# An antibody Fv against a FecR domain protein

A glutamate sits in a short loop between two strands of the target, offering a binder both a negative charge and the backbone of a turn. The target is a FecR domain-containing protein from Rhodospirillales, and the binder is an antibody Fv. All structures and binding effects here are computed rather than measured, and may be mistaken.

Target sequence: MRLVRNLAILLLFLQSGSAWADDAIGYLKSAEGTTLVMRGEGTMPIAIGDPVFVADLLIVKGSGSMGITFIDNSQLSLGSGSQLKLTSFEFVPKEEKLSFVTELLKGTLLYVSGVIAKLSPDSVSVVTPVATLSVRGTKFLARVDD

Starting Fv: VH: QVQLVQSGAEVKKPGSSVKVSCKASGGASIDQGISWVRQAPGQGLEWMGWINSAIDKTNYAQKFQGRVIITADESSNTAYMELNSLKSEDTAVYYCAKDNHKIGSSPQIRSSLGFGIWGQGTMVTVSS VL: DIVLTQTPLSLPVSLGDQASISCRSSQSLLYSDGNNFLHWYLQKPGQSPKLLIYKASNRASGVPDRFSGSGSGTDFTLKISRVEAEDLGVYFCSQTFQPFRYTFGAGTKLELK

Predicted starting complex, target first:
Amino acid sequence: MRLVRNLAILLLFLQSGSAWADDAIGYLKSAEGTTLVMRGEGTMPIAIGDPVFVADLLIVKGSGSMGITFIDNSQLSLGSGSQLKLTSFEFVPKEEKLSFVTELLKGTLLYVSGVIAKLSPDSVSVVTPVATLSVRGTKFLARVDD
Amino acid sequence: QVQLVQSGAEVKKPGSSVKVSCKASGGASIDQGISWVRQAPGQGLEWMGWINSAIDKTNYAQKFQGRVIITADESSNTAYMELNSLKSEDTAVYYCAKDNHKIGSSPQIRSSLGFGIWGQGTMVTVSS
Amino acid sequence: DIVLTQTPLSLPVSLGDQASISCRSSQSLLYSDGNNFLHWYLQKPGQSPKLLIYKASNRASGVPDRFSGSGSGTDFTLKISRVEAEDLGVYFCSQTFQPFRYTFGAGTKLELK
Repeated sequence: MRLVRNLAILLLFLQSGSAWADDAIGYLKSAEGTTLVMRGEGTMPIAIGDPVFVADLLIVKGSGSMGITFIDNSQLSLGSGSQLKLTSFEFVPKEEKLSFVTELLKGTLLYVSGVIAKLSPDSVSVVTPVATLSVRGTKFLARVDD
Repeated sequence: QVQLVQSGAEVKKPGSSVKVSCKASGGASIDQGISWVRQAPGQGLEWMGWINSAIDKTNYAQKFQGRVIITADESSNTAYMELNSLKSEDTAVYYCAKDNHKIGSSPQIRSSLGFGIWGQGTMVTVSS
Repeated sequence: DIVLTQTPLSLPVSLGDQASISCRSSQSLLYSDGNNFLHWYLQKPGQSPKLLIYKASNRASGVPDRFSGSGSGTDFTLKISRVEAEDLGVYFCSQTFQPFRYTFGAGTKLELK
């Protein structure tokens, strides 16, 4: 009787939404101009220190820029007018679950390799409207004109 | 201080169209999404649709699909709502409004905070 | 679409009275993040709606403490502890639980006896 009551109290504490920041795949490290994120139905400003997640659409309006550092220490820089979807990110090296896929819809992106690319280069790609680009080397630049 | 300022009142004949403007100012931008809501005299509020110019996306309420066209001009920070094939039951005050979306600490936390910013409304009267 | 049913439709009061307005939803507005996506607005005569309460119980900026919201799931209440003249008008509940299928209650007119 008492043991079951104590377990119920413990489970209530565990249910109090303590896993939030654990889902972040990276954080904004730099931002110039108007930088936005579309997440679900909302589009809102994103600032230095804010987390990013899988399925986010990152938006740089006009002549701005945005820099992100991911939890595998890779980096993305977005140039003027860029729109980038964070399509997938998996960083579980112990289970060989390694993936970093982005969709560059508009603008420019500079990728600086992190641990995913070092362990599994074929797991990192940039999808554009016309092609899927494989990342090569320690730095990779992609551009989509429109 | 964010403001939404709408175009003035209009009187229209049945079968015609109306186009209402909504200019955002005071640091607000139409690229964070703008909704259109109407209110017939003595009646409640009815959501018509939404536009996000940052991603060139619109959504329309089913009732207005095919009759409403929502557009935006980023250079003037102005959204527009056009309603076609007007009938007397389209007589209403038309509002633009903006959700106060706030970024959460997790992708599971929804950003909606309700419509915190409203235009002053535009009366559209449809009569013969 | 989610139907919001407000009661009463008309609420006559004297200044200084406590007022209570109900909003019942045809389905739960409680999202998996623990929030209820039910909001309250006041529309004064000749004005646009003004947000009072968001996510069932949070006062919007500048809203006096005499306004409070409560409830969860399908049943929600707006209370005014002491009605003032500036509180007269029509109160609407609304939901943003369904993205892009937003709906409003029919309204409750708060008016002097």

Numbering runs sequentially along each chain, without an antibody numbering scheme. Each trial makes replacements in the parent, the best design so far.

At the start, heavy-chain Arg110 in CDR-H3 forms a salt bridge with that glutamate, target Glu41. CDR-H2 lies against target Met38 and Thr43, while heavy-chain Asp31 and Glu74 pair with target Lys61.

## Across the heavy-chain loops

Trial 1, heavy-chain D31Y/I103F/S106R: a predicted improvement on the parent. In CDR-H1, Tyr31 trades the salt bridge with target Lys61 for packing against Thr34, Leu36 and Lys61. In CDR-H3, Phe103 keeps the isoleucine's contacts with target Arg39 and Met44, leaves Ile46, and reaches Gly42 and Thr43. Heavy-chain residue 106 moves from target Trp20 to the edge of Asp23. Elsewhere, heavy-chain Ser53 and Asp56 gain polar contacts with target Lys61, and heavy-chain Ser111 with target Glu41. The broad rings plausibly cover the strands better, though no replacement is isolated. All three carry forward.

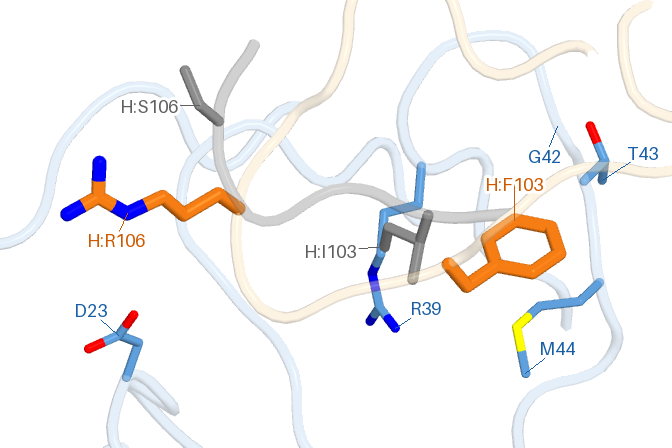
Heavy-chain I103F/S106R near target Asp23, Arg39 and Met44, with the old binder laid onto the new pose, old side chains gray, new ones orange and target residues blue. These views use one predicted model apiece and draw its polar contacts as dashes; only those that persist from model to model count as bonds in the text.

Following heavy-chain Q32R/P107L in trial 2, the Fv is expected to bind far less tightly. In the parent, heavy-chain Gln32 only grazes target Thr43 and Pro45, and heavy-chain Pro107 grazes target Val54. The variant cannot be placed reliably, and such light contacts do not explain so large a loss.

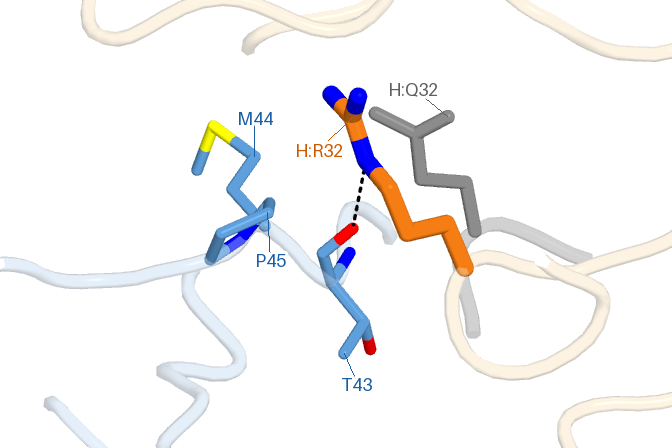
Heavy-chain Q32R beside target Thr43, Met44 and Pro45.

The call for trial 3, heavy-chain I55N/H101K/S112N: predicted binding is sharply down. The parent rests heavy-chain Ile55 on target Met38 and heavy-chain His101 on target Glu41 and Gly42, while heavy-chain Ser112 makes a backbone hydrogen bond to that glutamate. No dependable pose emerges for the variant. A polar amide facing methionine or crowding at the turn could each contribute.

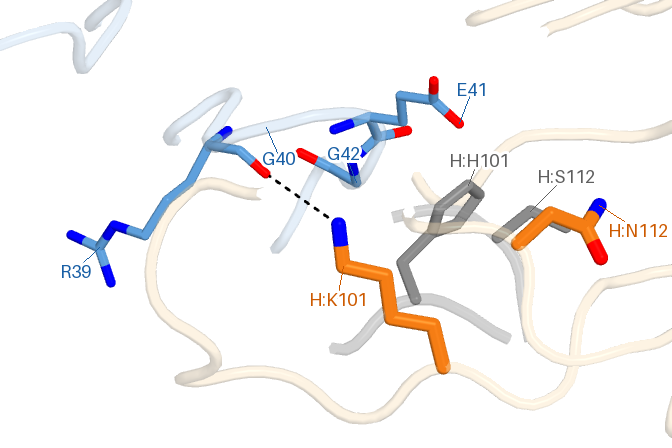
Heavy-chain H101K/S112N at target Arg39, Gly40, Glu41 and Gly42.

## Polar contacts at target Thr43 and Glu41

Trial 4, heavy-chain N52S: a large predicted regression from the parent. Asn52 in CDR-H2 hydrogen-bonds to target Thr43, whereas serine keeps no consistent contact. The shorter side chain probably cannot reach, and it may also support the binder's loop less well.

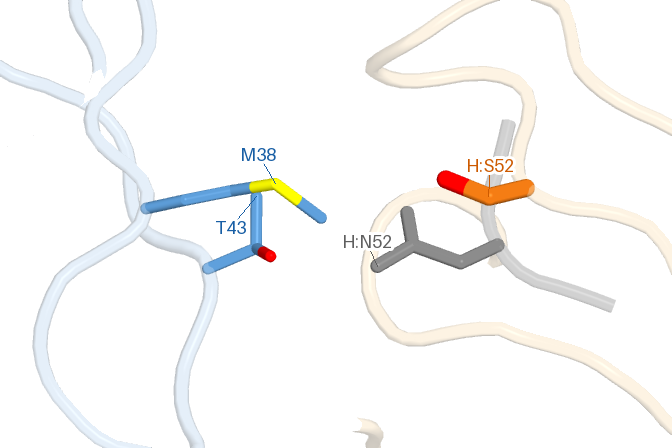
Heavy-chain N52S near target Met38 and Thr43.

With heavy-chain R110Y in trial 5, the Fv is predicted to bind much more weakly. The salt bridge to target Glu41 disappears, and tyrosine finds no lasting partner. The pose shifts, taking heavy-chain His101 off target Glu41 and heavy-chain Phe103 off target Arg39 and Gly42. The charge pair appears to hold CDR-H3 in register on the turn.

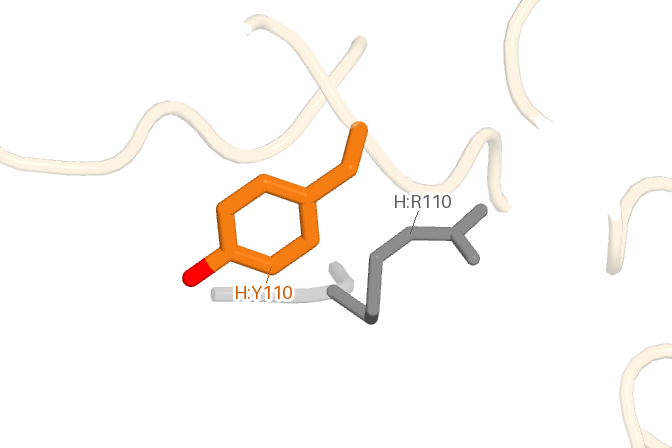
Heavy-chain R110Y, with the old binder laid onto the new pose and no target residue near enough to draw.

## CDR-H2 and the strand face

For trial 6, heavy-chain A54W/F103W/S111R, computed binding is far down. In the parent, heavy-chain Ala54 sits against target Thr43, heavy-chain Phe103 covers the flanks of the turn, and heavy-chain Ser111 hydrogen-bonds with target Glu41. The variant has no trustworthy placement. Every replacement adds bulk, so crowding is plausible, but its source is unresolved.

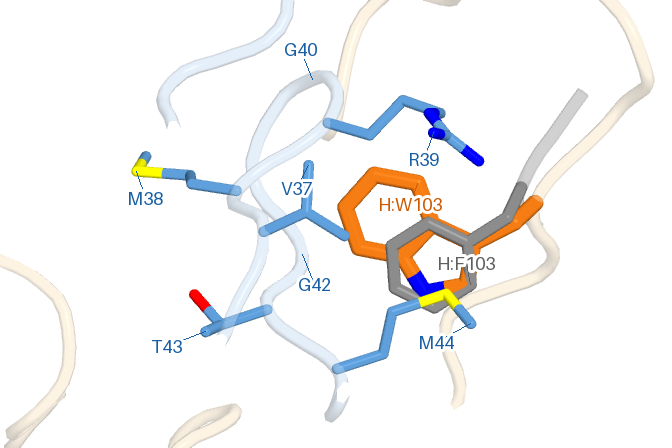
Heavy-chain F103W laid onto the parent's pose, near target Arg39, Gly42, Thr43 and Met44.

Trial 7, heavy-chain A54E: a steep predicted regression. The alanine's methyl group against target Thr43 gives way to a long, charged side chain, and the complex no longer settles convincingly. Glutamate may be too large here, or too costly to strip of water.

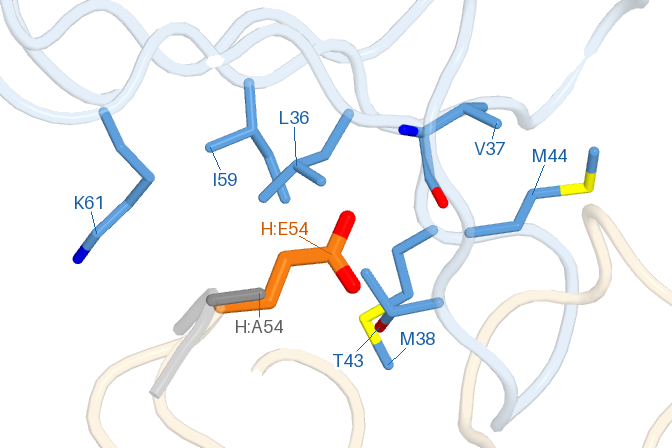
Heavy-chain A54E laid onto the parent's pose, among target Leu36, Met38, Thr43, Ile59 and Lys61.

After heavy-chain I55F/I109R in trial 8, the Fv is expected to hold the target far less tightly. The parent's heavy-chain Ile55 meets target Met38, while heavy-chain Ile109 only brushes target Glu41. The variant's pose is uncertain. A rigid ring may fit the methionine poorly despite being hydrophobic, or the arginine may disturb CDR-H3.

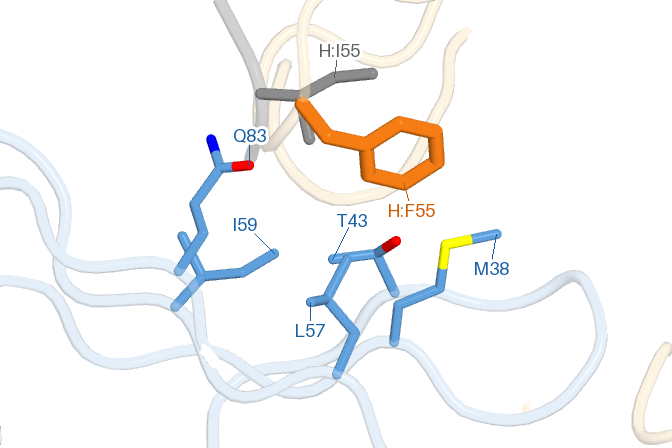
Heavy-chain I55F near target Met38, Leu57 and Ile59.

## CDR-H3 and the light chain

The call for trial 9, heavy-chain F103P with light-chain F37Y: predicted binding is up. Proline gives up the ring's broad contact and just reaches target Met44, but neighbouring heavy-chain Gly104 gains a backbone hydrogen bond to target Arg39. Light-chain residue 37, in CDR-L1, has no persistent target contact before or after. Either replacement could help by shaping CDR-H3, and both carry forward.

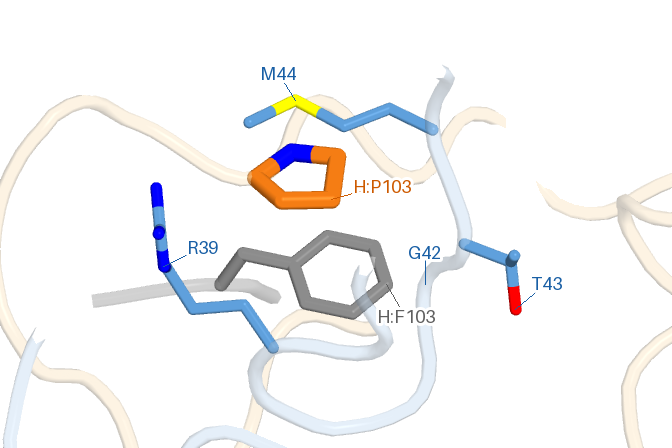
Heavy-chain F103P beside target Arg39, Gly42, Thr43 and Met44.

Trial 10, heavy-chain S105G/I109V/R110Y: a large predicted step back. In the parent, heavy-chain Ser105 skims target Trp20, Arg39 and Phe53, and heavy-chain Ile109 skims target Gly40 and Glu41. Heavy-chain Arg110 both lies against that glutamate and pairs with its charge. The variant cannot be positioned with confidence. Given trial 5, losing the arginine is the likeliest cause.

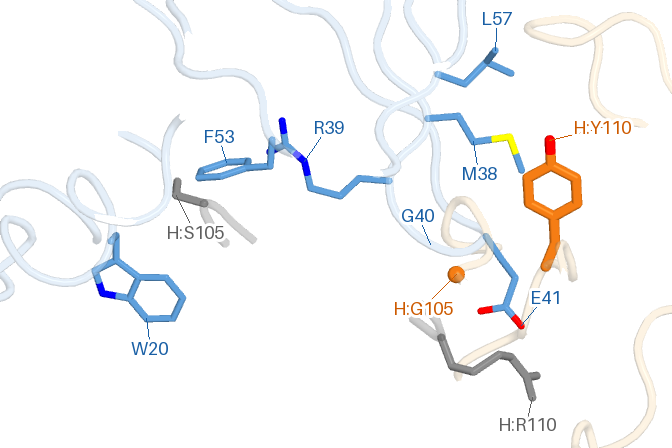
Heavy-chain S105G/R110Y laid onto the parent's pose, near target Trp20, Arg39, Glu41 and Phe53.

Following heavy-chain G27L/R106F in trial 11, modelled binding is much weaker. Heavy-chain residue 27 holds no regular contact in either form. Heavy-chain residue 106 leaves target Trp20 for Glu103, Leu105, Thr128 and Pro129. The pose shifts, and despite some new contacts, CDR-H2 loses its hold on target Met38 and Thr43. The phenylalanine may favor another patch at the expense of the original fit.

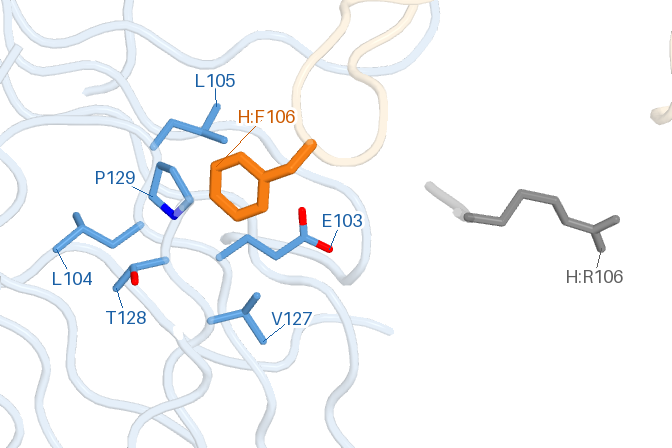
Heavy-chain R106F near target Glu103, Leu105, Thr128 and Pro129, with the old binder laid onto the new pose.

For trial 12, heavy-chain H101Q, predicted binding is down. Histidine lies against target Glu41 and Gly42, whereas glutamine only brushes them and Thr43. A flat ring probably covers the glycine-rich turn better than a flexible amide. A new salt bridge from heavy-chain Arg106 to target Asp23 does not make up the difference.

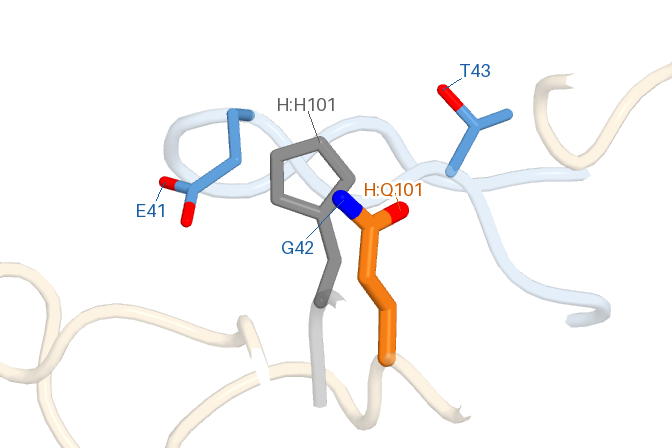
Heavy-chain H101Q at target Glu41, Gly42 and Thr43.

Trial 13, heavy-chain P103F with light-chain F100G: a predicted improvement on the parent. Where proline just reaches target Met44, the restored ring covers Val37, Arg39, Gly42 and Met44. The heavy-chain Gly104 hydrogen bond is lost, as is the packing of heavy-chain Ala54 against target Thr43. Light-chain residue 100, in CDR-L3, makes no stable target contact in either form. Both replacements carry forward. This design differs from that of trial 1 only by light-chain F37Y/F100G, which suggests that the pair helps indirectly.

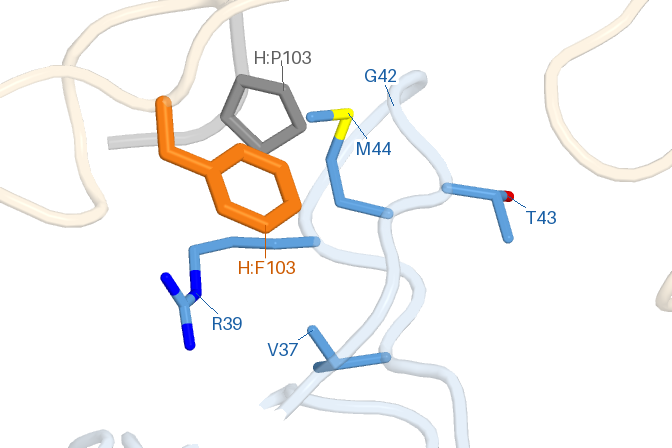
Heavy-chain P103F beside target Val37, Arg39, Gly42 and Met44.

## Around target Lys61

With heavy-chain D56S and light-chain P99I in trial 14, the Fv is expected to bind about as tightly as the parent. Serine loses the aspartate's faint contact with target Lys61, while isoleucine meets target Glu41 more fully than proline does. A backbone hydrogen bond to target Lys61 passes from heavy-chain Ser53 to Ala54. These changes may be minor or may cancel, and the parent stays.

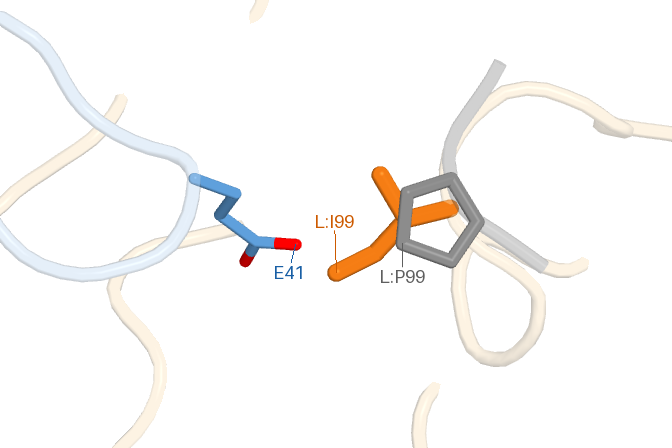
Light-chain P99I beside target Glu41.

The call for trial 15, heavy-chain A54D: computed binding is sharply down. The parent's alanine is loosely ringed by target Leu36, Thr43, Ile59, Lys61 and Gln83, and the variant finds no reliable pose. As with glutamate, this partly hydrophobic space seems unsuited to a carboxylate, even with a lysine nearby.

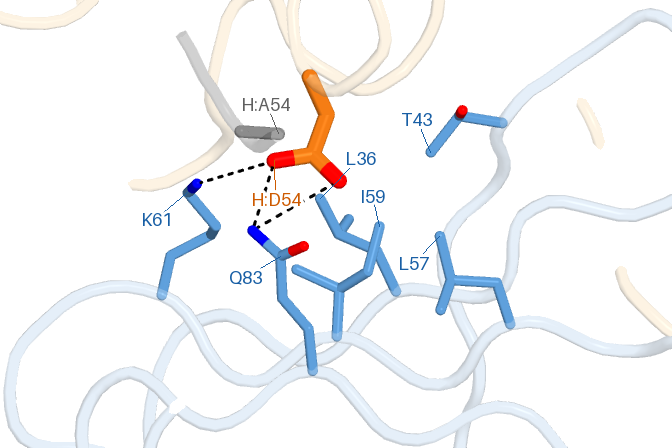
Heavy-chain A54D among target Leu36, Thr43, Ile59, Lys61 and Gln83.

Trial 16, heavy-chain S53V/I55L: a large predicted regression. In the parent, heavy-chain Ser53 makes a backbone hydrogen bond to target Lys61, and heavy-chain Ile55 rests on target Met38. The variant's placement is too uncertain to read contacts from. Altered branching at either position may upset a closely fitted CDR-H2.

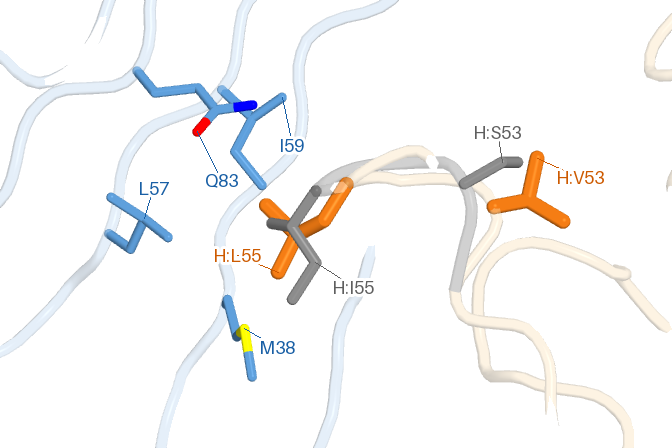
Heavy-chain S53V/I55L near target Met38, Leu57, Ile59 and Gln83.

## The CDR-H3 tip

Following heavy-chain S105K in trial 17, the Fv is predicted to bind more tightly. Serine has no sustained contact in this parent, while lysine lightly reaches target Asp22, Asp23 and Phe53. Attraction to the acidic pair is a reasonable explanation, although the lysine forms no salt bridge. Heavy-chain Pro107 also settles against target Asp23, and heavy-chain Phe103 leaves target Val37. Target Thr43 gains contacts with heavy-chain Tyr31 and Ala54 but loses its hydrogen bond to heavy-chain Asn52, so that bond alone may not explain trial 4. The replacement is kept.

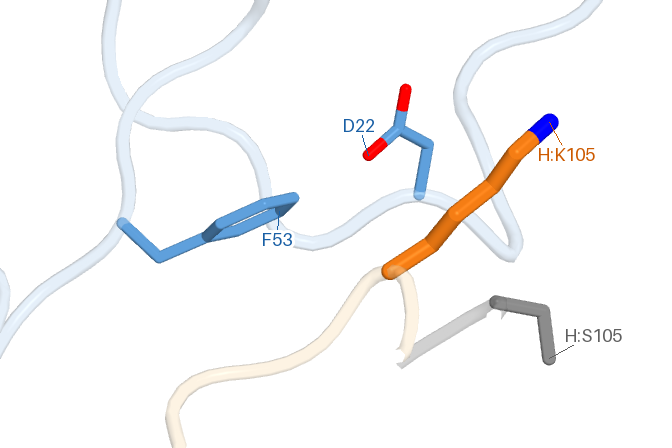
Heavy-chain S105K near target Asp22 and Phe53.

## The whole interface

The best design comes from trial 17 and is predicted to bind far better than the start, with a confidently modelled interface. It carries heavy-chain D31Y/I103F/S105K/S106R and light-chain F37Y/F100G.

Final Fv: VH: QVQLVQSGAEVKKPGSSVKVSCKASGGASIYQGISWVRQAPGQGLEWMGWINSAIDKTNYAQKFQGRVIITADESSNTAYMELNSLKSEDTAVYYCAKDNHKFGKRPQIRSSLGFGIWGQGTMVTVSS VL: DIVLTQTPLSLPVSLGDQASISCRSSQSLLYSDGNNYLHWYLQKPGQSPKLLIYKASNRASGVPDRFSGSGSGTDFTLKISRVEAEDLGVYFCSQTFQPGRYTFGAGTKLELK

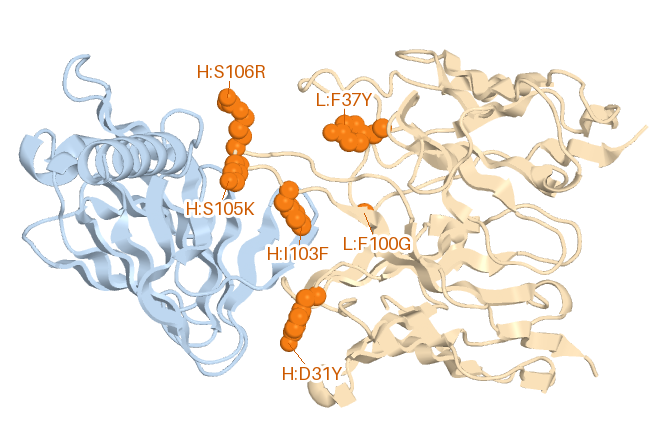
The final complex, with the target pale blue, the binder pale orange and side chains that differ from the start as orange spheres.

The predictions favor a CDR-H3 that wraps the target's Glu41 turn: heavy-chain Arg110 supplies the opposite charge, His101 and Phe103 supply flat rings, and Ser111 and Ser112 supply hydrogen bonds. Proline is also accommodated at heavy-chain 103, at least alongside light-chain F37Y. Positive side chains at heavy-chain 105 and 106 suit target Asp22 and Asp23.

On the strands, the favored design sets heavy-chain Tyr31 over target Thr34, Leu36 and Lys61, with heavy-chain Asp56 and Glu74 pairing with that lysine. CDR-H2 keeps Asn52, a small Ala54 against target Thr43, and a hydrophobic Ile55 against target Met38.

The clearest things to avoid, each tested alone in the heavy chain, are an acid at 54, serine at 52, tyrosine at 110 and, less severely, glutamine at 101. The predictions also disfavor replacing heavy-chain Ile55, placing phenylalanine at heavy-chain 106 or adding bulk around the turn, though that evidence comes only from combined replacements.